Designing a nanobody against a RelE toxin

The target is RelE, the toxin of an addiction module from the Parcubacteria group.

Target sequence: MNWKIDFSASSLKFLKQNNLEEHFIIDKIKLALRKFKGENININLKKLSGEWEGFYRIRSGRMRIIIEFQFRKNRAHIEEIDWRGNVYK

The binding site spans several strands and nearby loops. It is rich in acidic residues, including Glu51, Glu68, Glu79, Glu80 and Asp82, with aromatic Trp52 and Phe55 among them.

The binder is a 123-residue nanobody that meets this surface with its three variable loops (CDR1, CDR2 and CDR3) and part of its framework. Residues are numbered sequentially along each chain, not by an antibody scheme.

Starting nanobody: QVQLQESGGGLVQAGGSLRLTCALSERISSIQRLGWFRQPPGKEREFVASLTVPFGTTHYTDSVKGRFTISRDNAENTLYLQMNSLKTEDTAVYYCAARSRDSTGSSSAFSYWGQGTQVTVSS

All structures and binding outcomes here are computer predictions, not measurements. Each candidate makes one or more swaps in the best design so far and is compared with it.

Note on S107T+A109V: predicted binding goes down. In the starting CDR3, Ser107 rests against the target's Val87 and Tyr88, and Ala109 against its Glu51 and Trp52. Both replacements branch close to the backbone and may crowd these spots, but the candidate cannot be placed reliably, so that remains an inference.

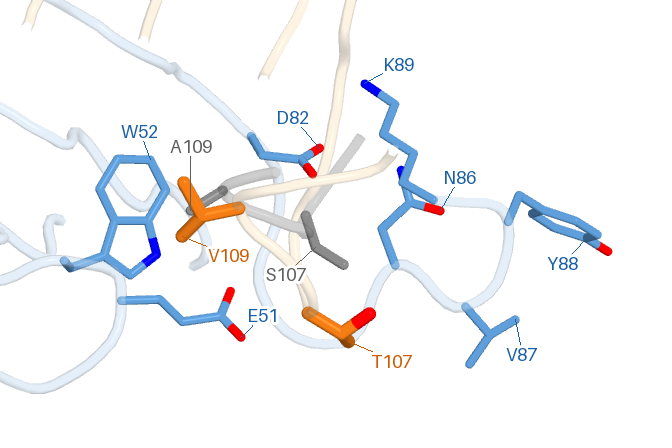
S107T+A109V near target Glu51, Trp52, Val87 and Tyr88, with old side chains gray, new ones orange and target residues blue. The close-ups each come from a single predicted structure, whose polar contacts are dashed; the discussion ignores those that don't recur across predictions.

With R99I+S103G, predicted binding deteriorates sharply versus the best design so far. Arg99 in CDR3 forms salt bridges with the target's Glu79 and Glu80, while Ser103 only grazes its Ser10. No dependable complex emerges. Isoleucine cannot pair with an acid, making the lost charge the likelier cause, though the swaps are not separated.

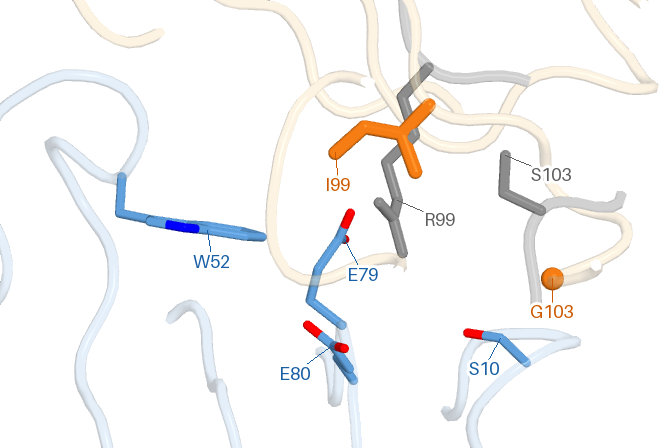
R99I+S103G near target Ser10, Glu79 and Glu80.

For R33F+G105A, the predicted outcome is a large loss of affinity. Arg33 in CDR1 lies against the target's Phe55, and Gly105 in CDR3 skims its Glu80 and Asn86. The binding mode becomes uncertain. Removing a positive charge near an acidic surface could be responsible, as could adding a methyl group where the loop passes close.

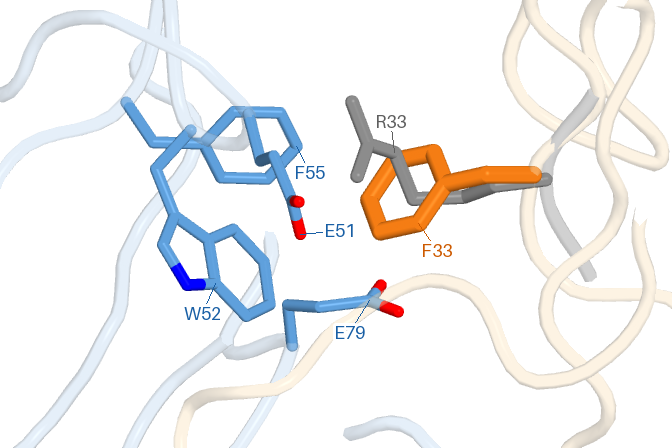
R33F laid onto the earlier design's pose, near target Glu51, Trp52, Phe55 and Glu79.

Note on F55Y+G105D+F110M: computed binding falls. In CDR2, Tyr55 keeps the old ring's contacts with the target's Asp6, Arg75 and His77, adding a hydrogen bond to His77. In CDR3, however, Asp105 brings negative charge near target Asp82, and Met110 only brushes target Glu51, where phenylalanine sat firmly. These costs seem to outweigh the gains, which include hydrogen bonds from binder Ser106 to target Arg64 and Asp82.

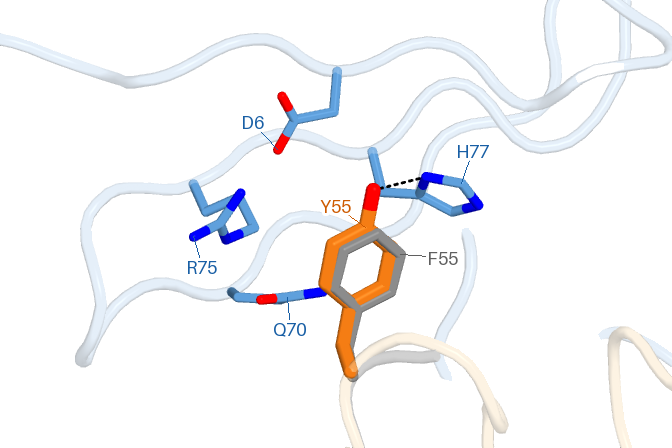
F55Y near target Asp6, Gln70, Arg75 and His77.

With Q32R+S103A, predicted binding improves over the best design so far. Gln32 in CDR1 made hydrogen bonds to the target's His77 and Glu79. Arg32 instead forms a salt bridge with Glu79 and hydrogen bonds to its backbone and to target Ser10. Ala103 remains marginal, while binder Thr57 shifts its hydrogen bond from target Glu68 to Gln70. The new charge pair is the most plausible benefit, although it is not tested alone. Both swaps are carried forward.

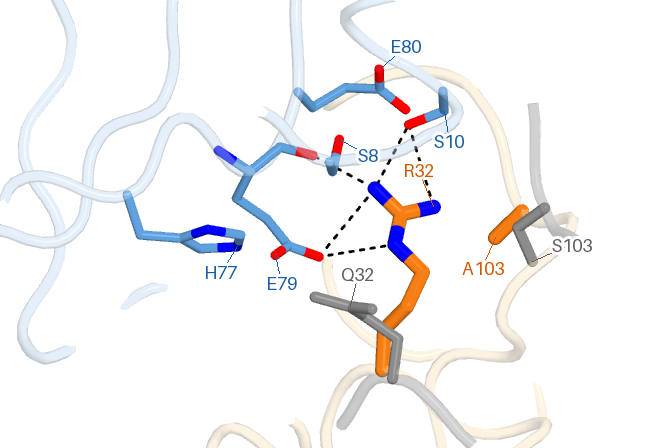
Q32R+S103A near target Ser10, His77, Glu79 and Glu80.

For G105L, the predicted outcome is a steep loss of affinity. The backbone of Gly105 now hydrogen-bonds to the target's Glu80, and with leucine there the nanobody finds no convincing placement. Glycine permits close approaches and unusual backbone angles, and this single swap suggests the loop needs one or both.

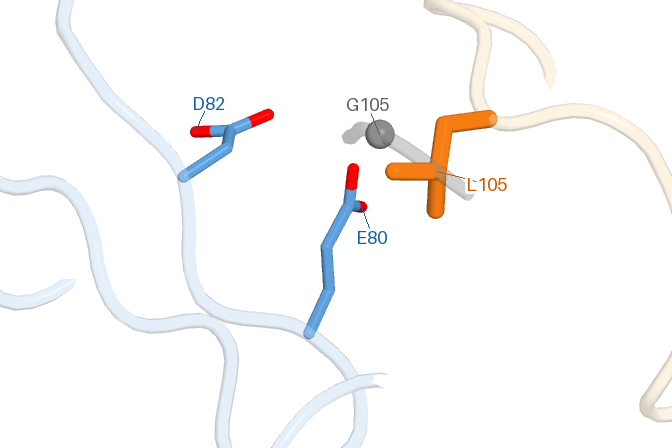
G105L near target Glu80 and Asp82.

Note on F55W+R99K+T104S: predicted binding drops a long way. Trp55 preserves the ring contacts and hydrogen-bonds to target His77. But Lys99 holds none of arginine's contacts with target Trp52, Glu79 and Glu80, and Ser104 loses threonine's faint touch. The binder's Arg32, Arg33 and Gly105 also give up hydrogen bonds. Charge alone may be insufficient at position 99, since lysine lacks arginine's reach and broad bonding tip.

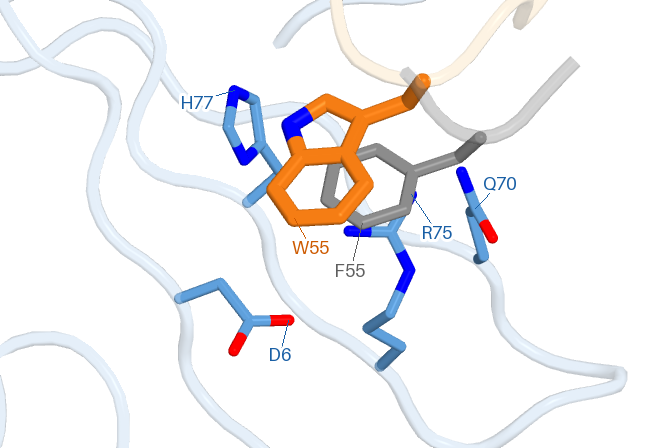
F55W near target Asp6, Gln70, Arg75 and His77.

With R32D+R33K, modelled binding deteriorates badly, and no trustworthy arrangement is found. Aspartate puts a negative charge where Arg32 paired with target Glu79, which should repel. Lysine may also be a poor substitute for Arg33, which hydrogen-bonds to the backbone of target Glu51 and lies against target Trp52 and Phe55.

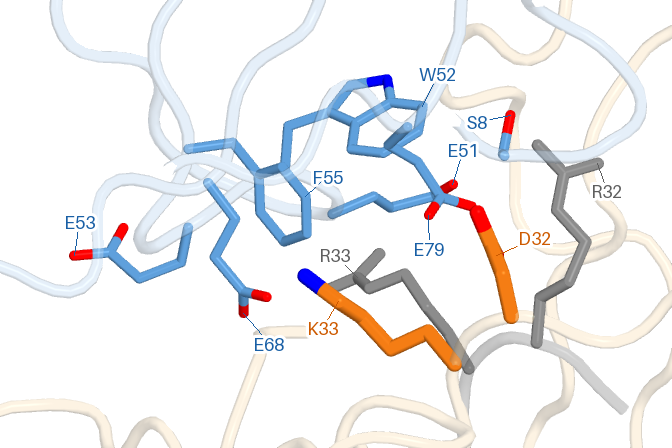
R32D+R33K laid onto the earlier design's pose, near target Glu51, Trp52, Phe55 and Glu79.

For F110D, the predicted outcome is a large loss of affinity. The binder's Phe110 ring rests on the target's Glu51. Aspartate removes that broad surface and would set one acid beside another, which probably explains why no reliable complex forms.

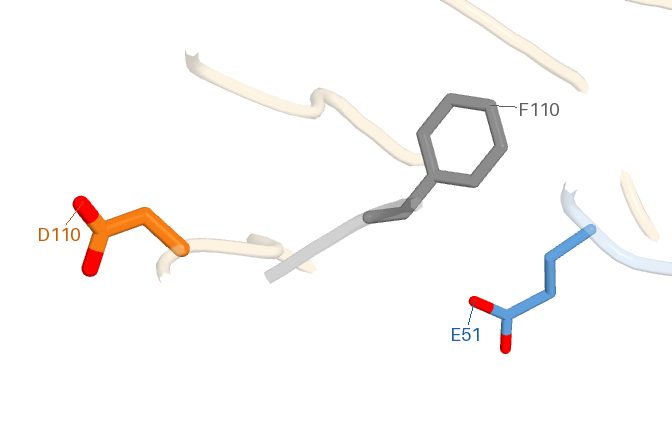
F110D near target Glu51.

Note on G105R+F110Y: predicted binding goes down sharply. Arg105 gains a salt bridge with target Asp82, and Tyr110 still leans on target Glu51. Yet position 105 loses its backbone hydrogen bond to target Glu80, and binder Arg32 and Arg33 lose hydrogen bonds too. An attractive charge pair apparently cannot repay a disturbance across the interface.

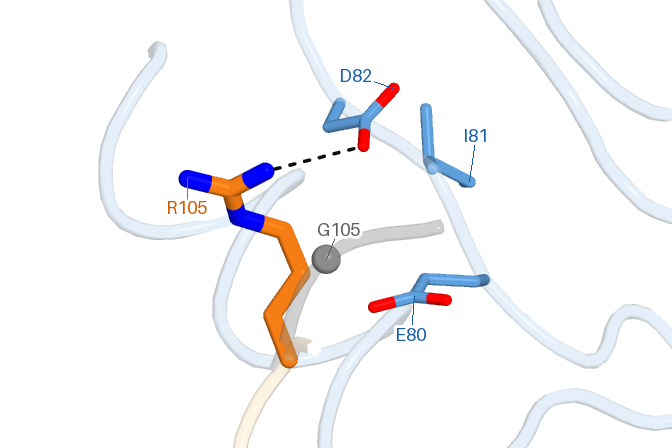
G105R near target Glu80, Ile81 and Asp82.

With G105A+S106A+A109T, computed binding deteriorates severely, leaving the nanobody's position unresolved. Ser106 sits against target Ile66, bonding through its backbone to target Trp52 and Asp82 and through its hydroxyl to Arg64 and Asp82. Alanine removes that hydroxyl. The other swaps add bulk where the binder's backbone bonds to target Glu80 and Glu51, so any of them could contribute.

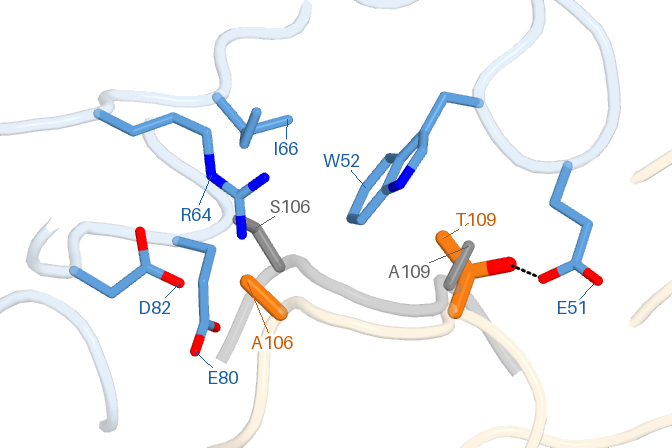
S106A+A109T near target Glu51, Trp52, Arg64, Ile66 and Asp82.

For T57L, the predicted outcome is a major loss of affinity. Thr57 in CDR2 touches the target's Glu68 and hydrogen-bonds to its Gln70. Leucine touches both but cannot make that bond, and binder Arg33 slips off target Trp52. This polar patch appears to prefer a small hydroxyl-bearing side chain to a greasy one.

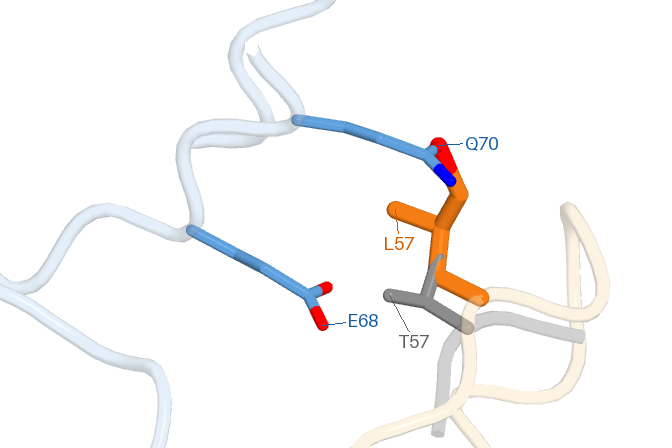
T57L near target Glu68 and Gln70.

Note on R32H+F55I+T104S: predicted binding falls steeply, and the placement becomes unreliable. Histidine is shorter than Arg32 and mostly uncharged, so it is unlikely to keep the salt bridge to target Glu79. Isoleucine removes the flat ring lying on target Asp6, Arg75 and His77. Either seems more consequential than trimming the peripheral Thr104.

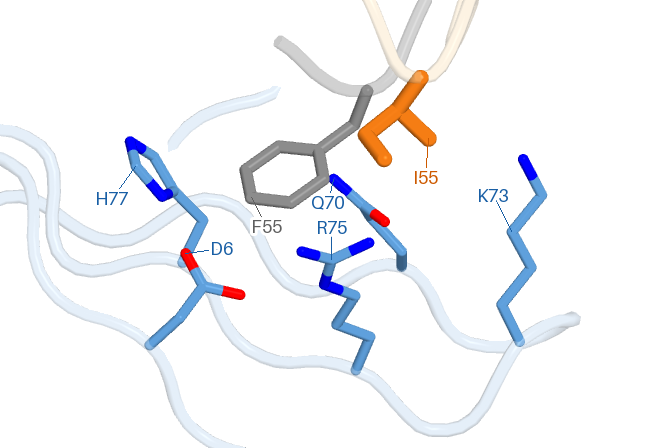
F55I near target Asp6, Gln70, Arg75 and His77.

With I31F+A103S+A109G, predicted binding improves over the best design so far. Position 31 in CDR1 has no lasting target contact before or after, and position 103, a serine again, stays marginal. Gly109 gives up alanine's contacts with target Glu51 and Trp52 but keeps the backbone hydrogen bond to Glu51. The loop may settle more easily, though the contacts do not explain the gain. All three swaps are kept.

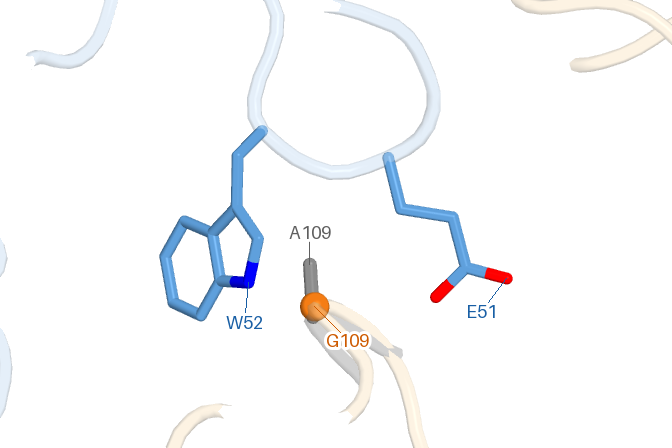
A109G near target Glu51 and Trp52.

For P54S, the predicted outcome is a gain of affinity. Neither residue at this CDR2 position makes steady contact with the target, so the effect is presumably indirect, with proline's removal freeing the backbone. The binder's Phe55 now also reaches target Gln70, its Thr57 moves its hydrogen bond back to target Glu68, and its Arg32 gains one to target Ser8. The swap is carried forward.

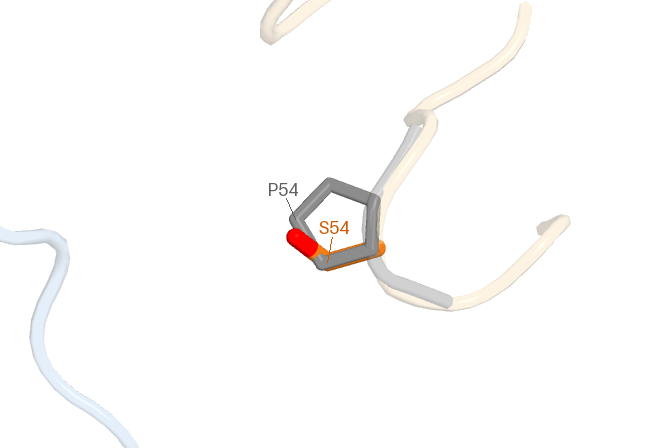
P54S, with no target residue close enough to be drawn.

Note on F55T+R101K+F110L: predicted binding goes down heavily. Thr55 hydrogen-bonds to target Glu68 and still touches His77, but abandons Asp6, Gln70 and Arg75. In CDR3, position 101 stays out of contact, and Leu110 keeps its hold on target Glu51. The missing ring at position 55 is therefore the leading suspect.

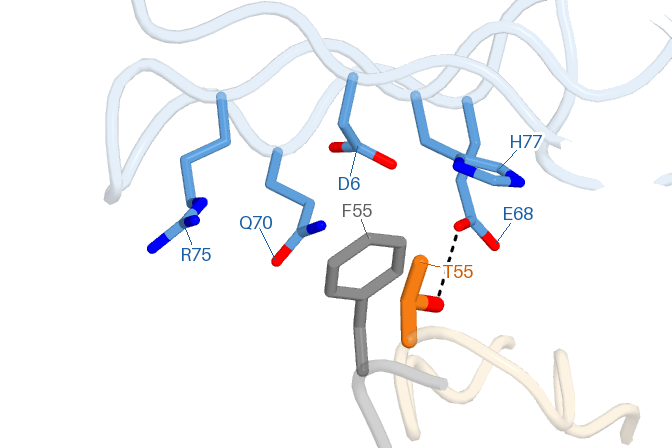
F55T near target Asp6, Glu68, Gln70, Arg75 and His77.

The best design overall carries I31F+Q32R+P54S+A109G. It is predicted to bind far better than the starting nanobody, and its modelled interface is confident.

Final nanobody: QVQLQESGGGLVQAGGSLRLTCALSERISSFRRLGWFRQPPGKEREFVASLTVSFGTTHYTDSVKGRFTISRDNAENTLYLQMNSLKTEDTAVYYCAARSRDSTGSSSGFSYWGQGTQVTVSS

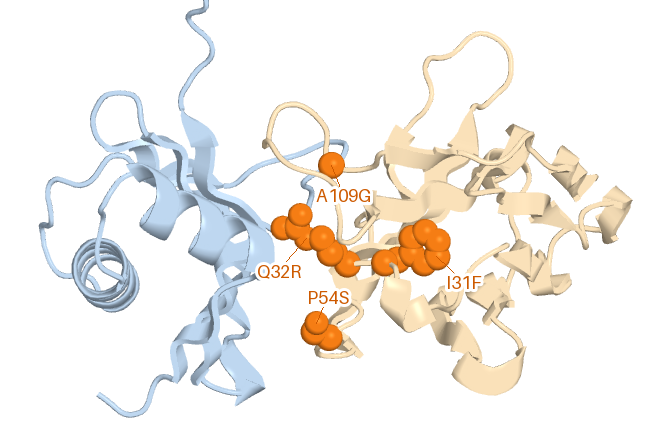
The final complex, with the target pale blue, the binder pale orange and side chains that differ from the start as orange spheres.

The predictions favor arginines at binder positions 32 and 99, paired with the target's Glu79 and Glu80, and another at 33 against its Trp52 and Phe55. In CDR2, they favor serine over proline at 54, phenylalanine at 55 across the target's Asp6, Gln70, Arg75 and His77, and threonine at 57 beside its Glu68. In CDR3, they favor glycines at 105 and 109, whose backbones bond to target Glu80 and Glu51, and serine at 106 for target Arg64 and Asp82. Binder Phe110 joins framework Phe37 and Trp113 around target Glu51.

The predictions argue against acids facing the target's acids, lysine standing in for the interface arginines, bulk at 105 or 109, leucine at 57 and loss of the ring at 55. The evidence is most direct for the swaps tested alone, at 54, 57, 105 and 110, while the other preferences are inferred from combined changes.